Engineer: The target is RelE, an addiction module toxin from Sphingomonadaceae, and the binder is a nanobody.

Target sequence: MRQIEWMGSSKEDLMDMPEDVRGVFGHGLYLAQEGQRHTNAKPYGSNIELIERHDGDTYRCIYSVNIGDDIYVLHAFQKKSTSGIAVPKHVKATIDARFKAAKLLAAAKKAQSKQDI

Starting nanobody: QVQLQESGGGLVQAGGSLRLSCAASGRTFRFYNMGWFRQAPGKEREFVAAISKNGDITYDADSVKGRFAISRDNAKNTVYLQMNSLKPEDTAVYYCAADFMSPLSIRREDYDYWGQGTQVTVSS

In silico complex, binder last:
Amino acid sequence: MRQIEWMGSSKEDLMDMPEDVRGVFGHGLYLAQEGQRHTNAKPYGSNIELIERHDGDTYRCIYSVNIGDDIYVLHAFQKKSTSGIAVPKHVKATIDARFKAAKLLAAAKKAQSKQDI
Amino acid sequence: QVQLQESGGGLVQAGGSLRLSCAASGRTFRFYNMGWFRQAPGKEREFVAAISKNGDITYDADSVKGRFAISRDNAKNTVYLQMNSLKPEDTAVYYCAADFMSPLSIRREDYDYWGQGTQVTVSS
């Protein structure tokens, strides 16, 4: 089973969400560990986005399945309903920075695996 | 948001057995790895046992291997610690802990939620 790698504060951020939202995102990540995709998952560039609405707020979780052998959770965040659907620049910057960090981590894990063999 | 409540502690003679239970609140229990830790007076909280969210992997501390067994029942939102062949050295407060969807860990720093603990006292 592929492991979940939480980039930056993504785990703490997701854990602060309402229980129902955590349940939806937990299920989506569980499917990803099995090589599946939640029916509500959408592309986000080369990554995958889960979206859940709860009490007038929108919650999003961005993760990658295309970096190495693991699932990398890049960002989990809340967006107030007064905003459009576009991702704010600071949120995109966080996702991009953590994507780069995830690629470095995956490369380091692959190099260590070859040394152990 | 996840609340954990331990039960089943008490006083037992050396060589005896106890079964600890930890009831979890909420609908997301199946996404948590679960662990048992213990803390004796004047000592740091130490790892005892851990079980993966789907129950397929378990870790046991060397000090309890072969004597303690962790298990879980996801339908009842409960994790168990069966403690056999108890020794006075097992006397401690036992804590249940939960870790959301991470690799299974033996480190207390990796656990997100903690119960209040249940006292286990093993008399000689």

Where is the site?

Analyst: It spans a target strand around W6 and helical residues from K11 to Q33. Numbering runs sequentially along each chain, without an antibody scheme. All structures and binding effects here are computed predictions, with no measurements behind them.

Engineer: The first step combines K53R in CDR2 with P103S and R108A in CDR3. K53 packs on target Y30 and hydrogen-bonds to Q33, P103 grazes target Q3 and I4, and R108 has no steady partner. Does this weaken or strengthen binding?

Analyst: Neither; predicted binding is steady, so the starting design remains the current lead. R53 keeps the Q33 bond without the Y30 packing, and S103 bonds to Q3, while binder S102 loses its bond to target W6. Gains and losses may cancel.

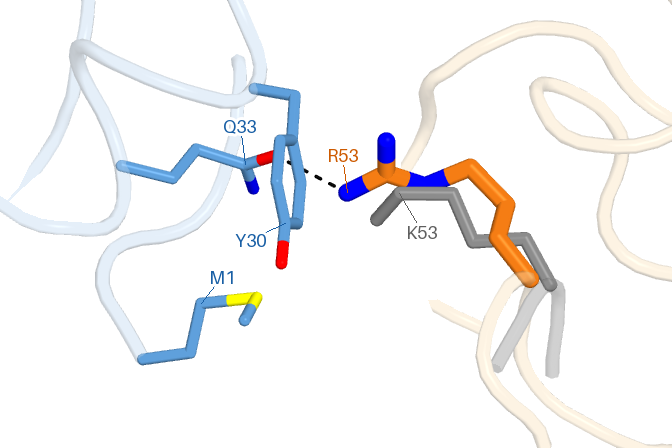
K53R near target Y30 and Q33, with the old side chain gray, the new one orange and target residues blue. Each close-up shows one of several predicted models, with close polar atoms joined by dashes; the text follows the consensus of the predictions, so the two can differ.

Engineer: D112, in CDR3, forms a salt bridge with target K11. Verdict on D112G?

Analyst: Neutral in the prediction, and not kept. Glycine gives up the bridge, which seems dispensable, perhaps because binder D99 also pairs with K11.

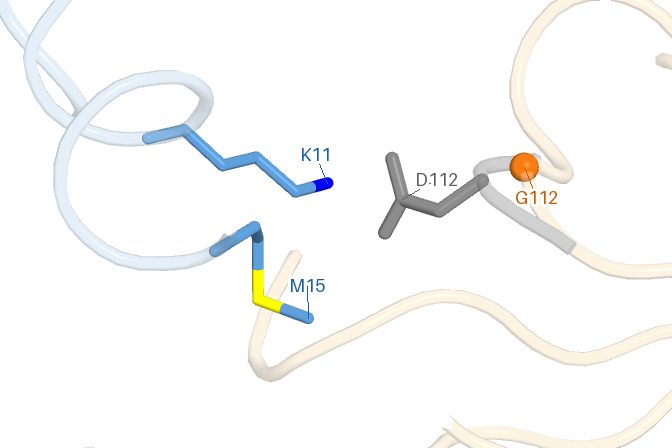
D112G beside target K11 and M15.

Engineer: M101, in CDR3, lies against target G26, L29 and Y30, and its backbone bonds to W6. Does M101L make this a weaker binder?

Analyst: Yes, it is predicted weaker, and no reliable pose emerges. Branched leucine probably fits poorly where slender, flexible methionine can settle.

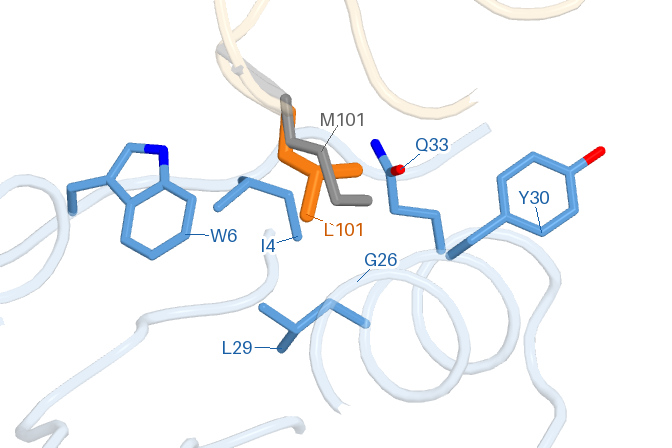
M101L among target W6, G26, L29 and Y30.

Engineer: Its neighbor F100 packs on target W6, L14 and M15, with a backbone bond to K11. Which way does F100V move binding?

Analyst: Predicted binding weakens sharply, leaving the pose uncertain. Valine is likely too small to cover this hydrophobic patch.

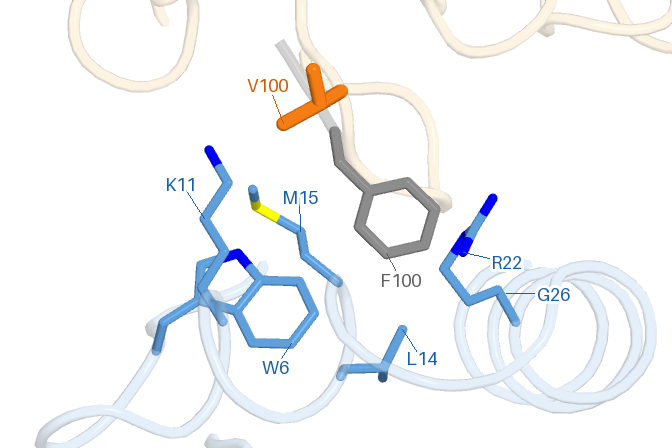
F100V with target W6, K11, L14 and M15.

Engineer: In CDR1, F31 rests on target G23, G26 and H27; in CDR3, Y113 rests on target M15. Verdict on F31V with Y113P?

Analyst: Highly detrimental, as modelled, with no dependable pose. Valine may lack reach, or proline may distort the loop; the pair doesn't tell us which.

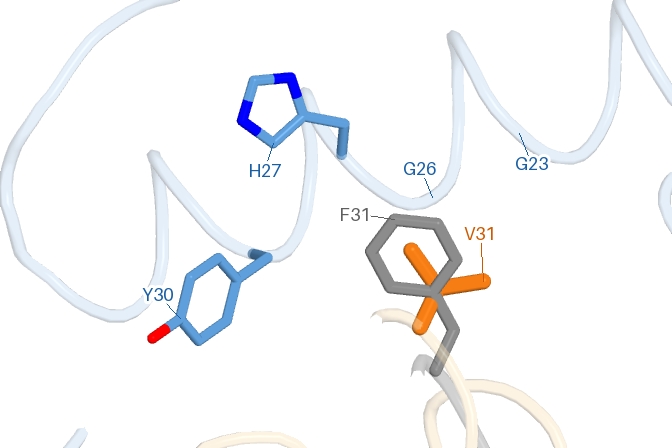
F31V facing target G23, G26 and H27.

Engineer: Next come R27N, F31L and Y113D. Besides those contacts at 31 and 113, CDR1's R27 has a salt bridge to target D20 and a backbone bond to E19. Is this a weaker binder?

Analyst: No, a stronger one is predicted, and it becomes the current lead. N27 keeps the E19 bond without the bridge, L31 covers G23 and G26, and D113 only brushes M15. Binder F100 now also packs on target R22, and M101 on W6. CDR3 may sit more snugly, but no single mutation can claim the gain.

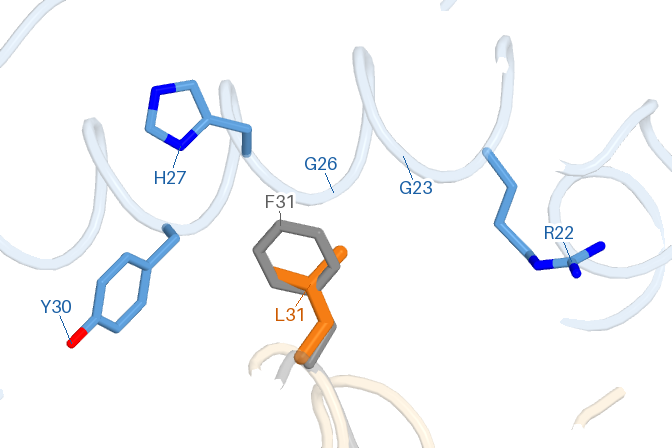
F31L near target G23, G26 and H27.

Engineer: Now R30L, K53F and D112E. CDR1's R30 skims target G23 and H27, K53 holds Y30 and Q33, and D112 pairs with K11. Does binding weaken or strengthen?

Analyst: It weakens greatly in the prediction, and the pose is unresolved. Phenylalanine cannot hydrogen-bond to Q33 through its side chain, which may matter, though the other mutations could contribute.

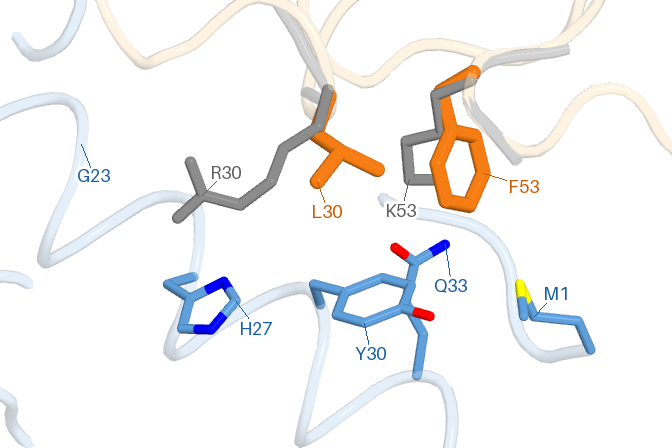
K53F and R30L with target G23, H27, Y30 and Q33.

Engineer: CDR3's D99 makes a salt bridge with target K11, and P103 now packs on Q3. Verdict on D99F with P103N?

Analyst: Strongly detrimental by prediction. N103 hydrogen-bonds to Q3, but F99 hardly reaches K11. The bonds from binder S102 to K11 and from K53 to target Q33 also disappear. Leaving K11 with less polar support is a plausible cause.

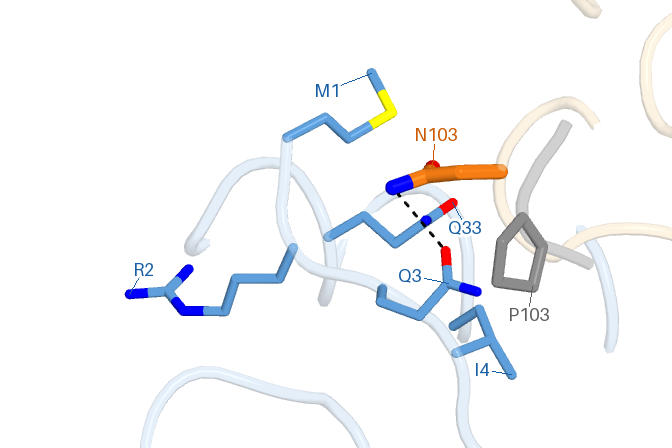
P103N near target Q3 and I4.

Engineer: L31 lies on target G23 and G26. Does restoring phenylalanine with L31F make a weaker binder?

Analyst: No, predicted binding is about unchanged, and leucine stays. The ring regains target H27, while binder F100 loses R22. Either side chain seems to suit this glycine-lined surface, so the earlier gain more likely involves R27N or Y113D.

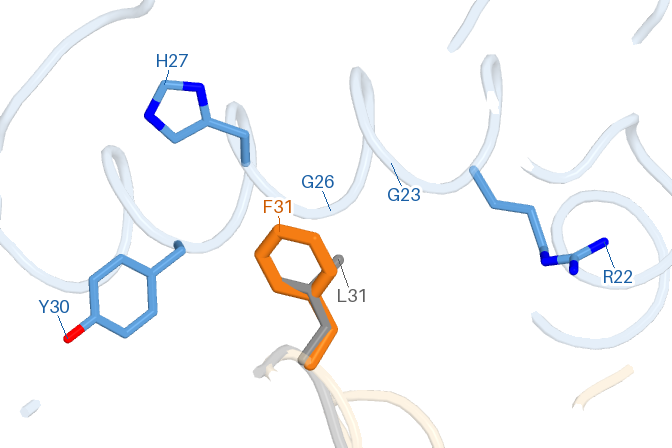
L31F over target G23, G26 and H27.

Engineer: In the current lead, F100 touches target R22 as well as W6, K11, L14 and M15. Does F100V weaken or strengthen binding here?

Analyst: Again it is predicted to weaken it severely, with no trustworthy pose. The large ring appears necessary in both backgrounds.

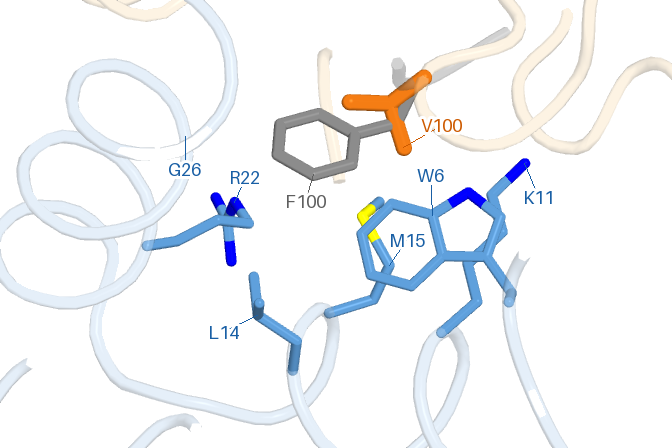
F100V laid onto the earlier design's pose, with target W6, L14, M15 and R22.

Engineer: The binder's G26, in CDR1, just grazes target E19, while D99 pairs with K11. Verdict on G26K with D99Y?

Analyst: Very detrimental, as computed, and the binder can't be placed reliably. Both variants lacking D99 fare badly, suggesting its charge matters, though neither isolates it. Losing glycine's flexibility could also hurt.

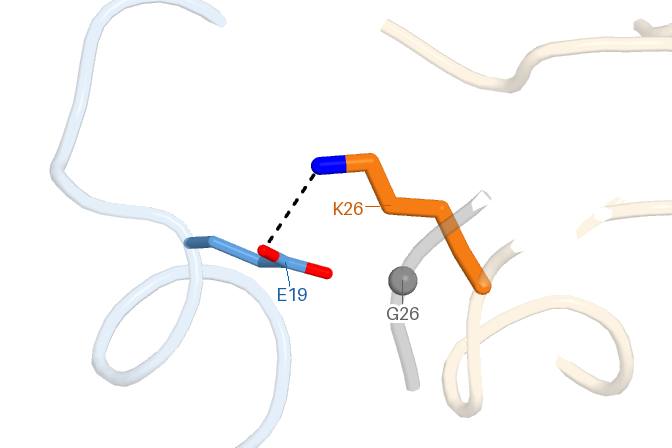
G26K near target E19.

Engineer: Now K53Y and N54G, in CDR2. K53 contacts target Y30 and Q33; N54 lightly touches target M1 and Y30. Do they make a weaker binder?

Analyst: No, the prediction is stronger, and both enter the current lead. Y53 packs on Y30 and Q33 and hydrogen-bonds to Q33, while G54 only skims Y30. Tyrosine offers a ring plus the hydroxyl that phenylalanine lacks, though glycine may help by easing the turn. The gain comes despite binder D112 losing its K11 bridge, M101 its W6 packing and S102 its W6 bond.

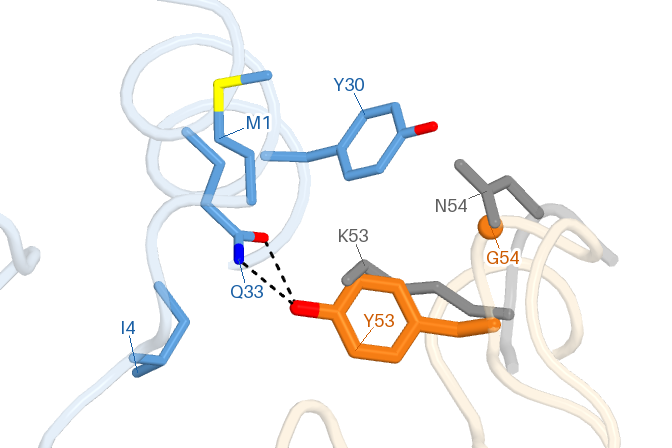
K53Y and N54G with target M1, Y30 and Q33.

Engineer: That leaves D112 scarcely touching target K11. Does D112E weaken or strengthen binding?

Analyst: Neither, in the prediction, so aspartate stays. The longer glutamate restores the salt bridge, but that contact again seems to count for little.

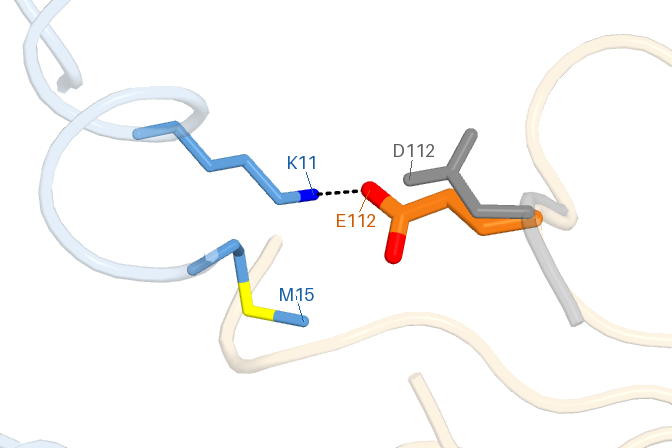
D112E beside target K11 and M15.

Engineer: Y32, in CDR1, packs on target M15. Verdict on Y32P?

Analyst: Heavily detrimental in the model, with no credible pose. Proline removes the aromatic cover for M15 and may also bend the loop.

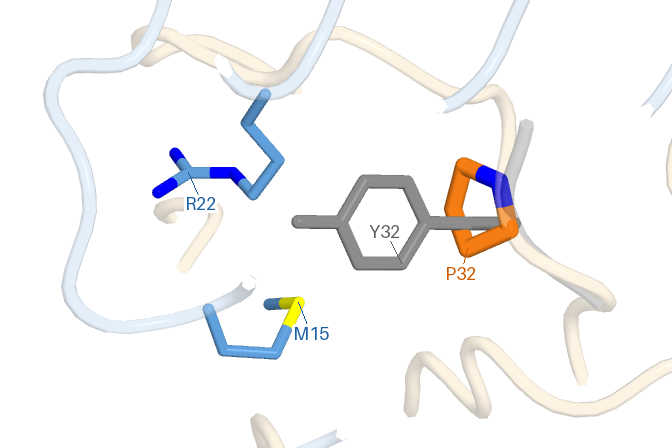
Y32P laid onto the earlier design's pose, near target M15 and R22.

Engineer: P103 now only brushes target Q3 and I4. Does P103H make a weaker binder?

Analyst: No, it is predicted stronger and joins the current lead. H103 packs on Q3 and hydrogen-bonds to target E5. As the only mutation, it earns the credit, probably because its polar ring both covers the strand and reaches an acidic partner.

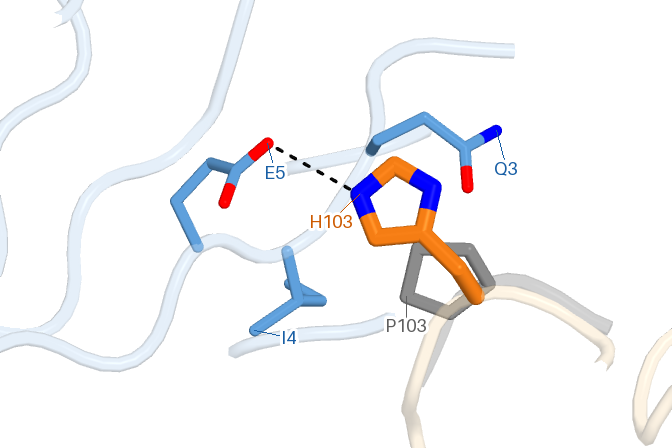
P103H along target Q3, I4 and E5.

Engineer: Next are Y32R and M101I. Y32 covers target M15, while M101 engages W6, G26, L29 and Y30. Weaker or stronger binding?

Analyst: Far weaker by prediction, without a settled pose. Either mutation could be responsible: arginine puts a charge by hydrophobic M15, and isoleucine, like leucine, brings a branch to position 101.

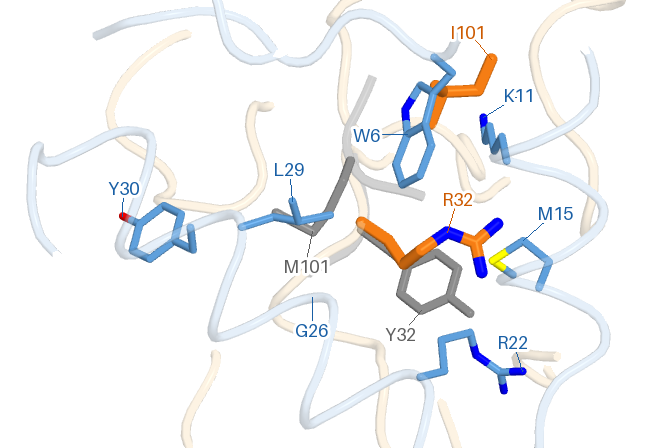
M101I and Y32R laid onto the earlier design's pose, with target W6, M15, L29 and Y30.

Engineer: Verdict on Y32A, F100M and D112R? Y32 lies on target M15, F100 fills the patch around W6, L14 and M15, and D112 hardly meets K11.

Analyst: Severely detrimental, as predicted, and the pose is unclear. Two aromatic rings vanish and a positive charge arrives near K11, so the likely causes can't be separated.

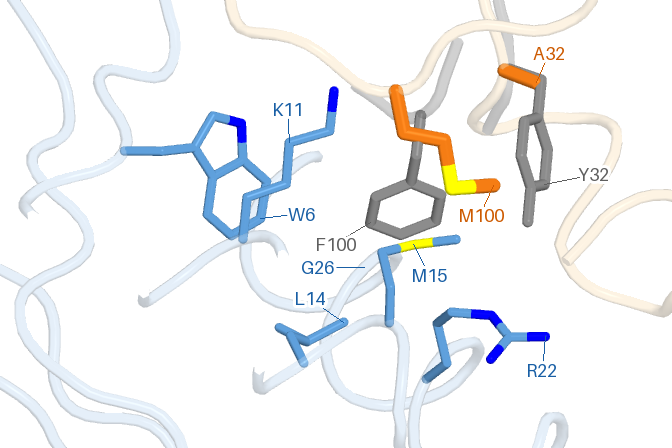
F100M and Y32A laid onto the earlier design's pose, with target W6, L14 and M15.

Engineer: In CDR1, T28 packs on and hydrogen-bonds to target E19, R30 grazes H27, and L31 rests on target G26. Do T28F, R30S and L31I make a weaker binder?

Analyst: Yes, much weaker in the prediction. F28 leaves E19 for target G23, S30 has no lasting contact, and I31 still meets G26. Binder Y32 loses target M15, so the loop may have shifted unfavorably.

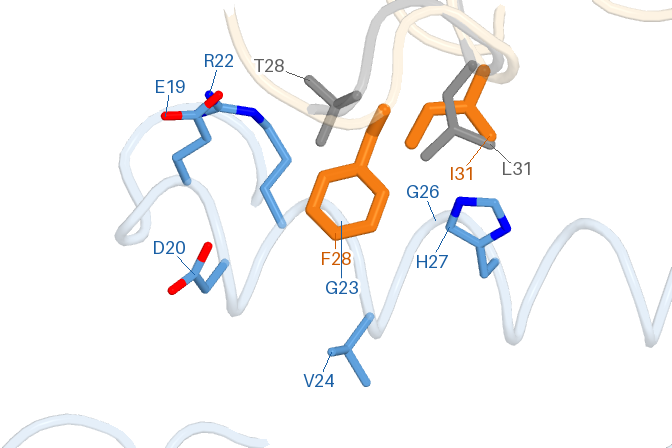
L31I and T28F near target E19, G23 and G26.

Engineer: Which design is best overall?

Analyst: The one carrying R27N, F31L, K53Y, N54G, P103H and Y113D. It is predicted to bind far better than the start, with a confidently modelled interface.

Its sequence: QVQLQESGGGLVQAGGSLRLSCAASGNTFRLYNMGWFRQAPGKEREFVAAISYGGDITYDADSVKGRFAISRDNAKNTVYLQMNSLKPEDTAVYYCAADFMSHLSIRREDYDDWGQGTQVTVSS

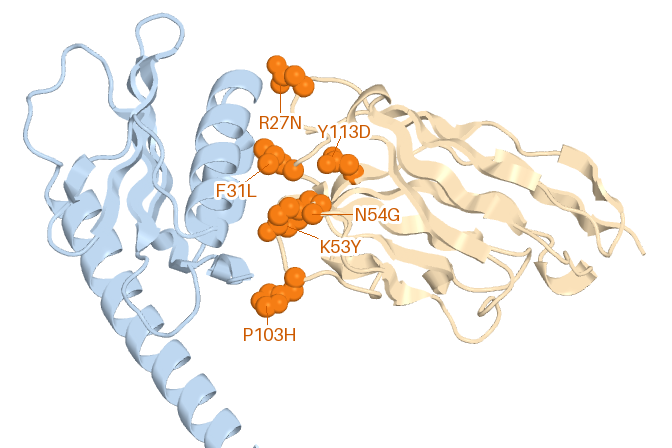
The final complex, with the target pale blue, the binder pale orange and side chains differing from the start as orange spheres.

Engineer: What does this target want from a binder?

Analyst: The predictions favor a hydrophobic center: binder F100 against target W6, L14 and M15, unbranched M101 against G26, L29 and Y30, and aromatic Y32 on M15. Around it, they favor polar partners: D99 and S102 for target K11, N27 and T28 for E19, Y53 for Q33, and H103 for E5. The evidence for D99, Y53, N27 and T28 comes only from combined mutations. Binder position 31 accepts leucine or phenylalanine, and a salt bridge from 112 looks optional. The predictions argue against shrinking F100, branching at 101, replacing Y32, or trading the acid at 99 for an aromatic ring.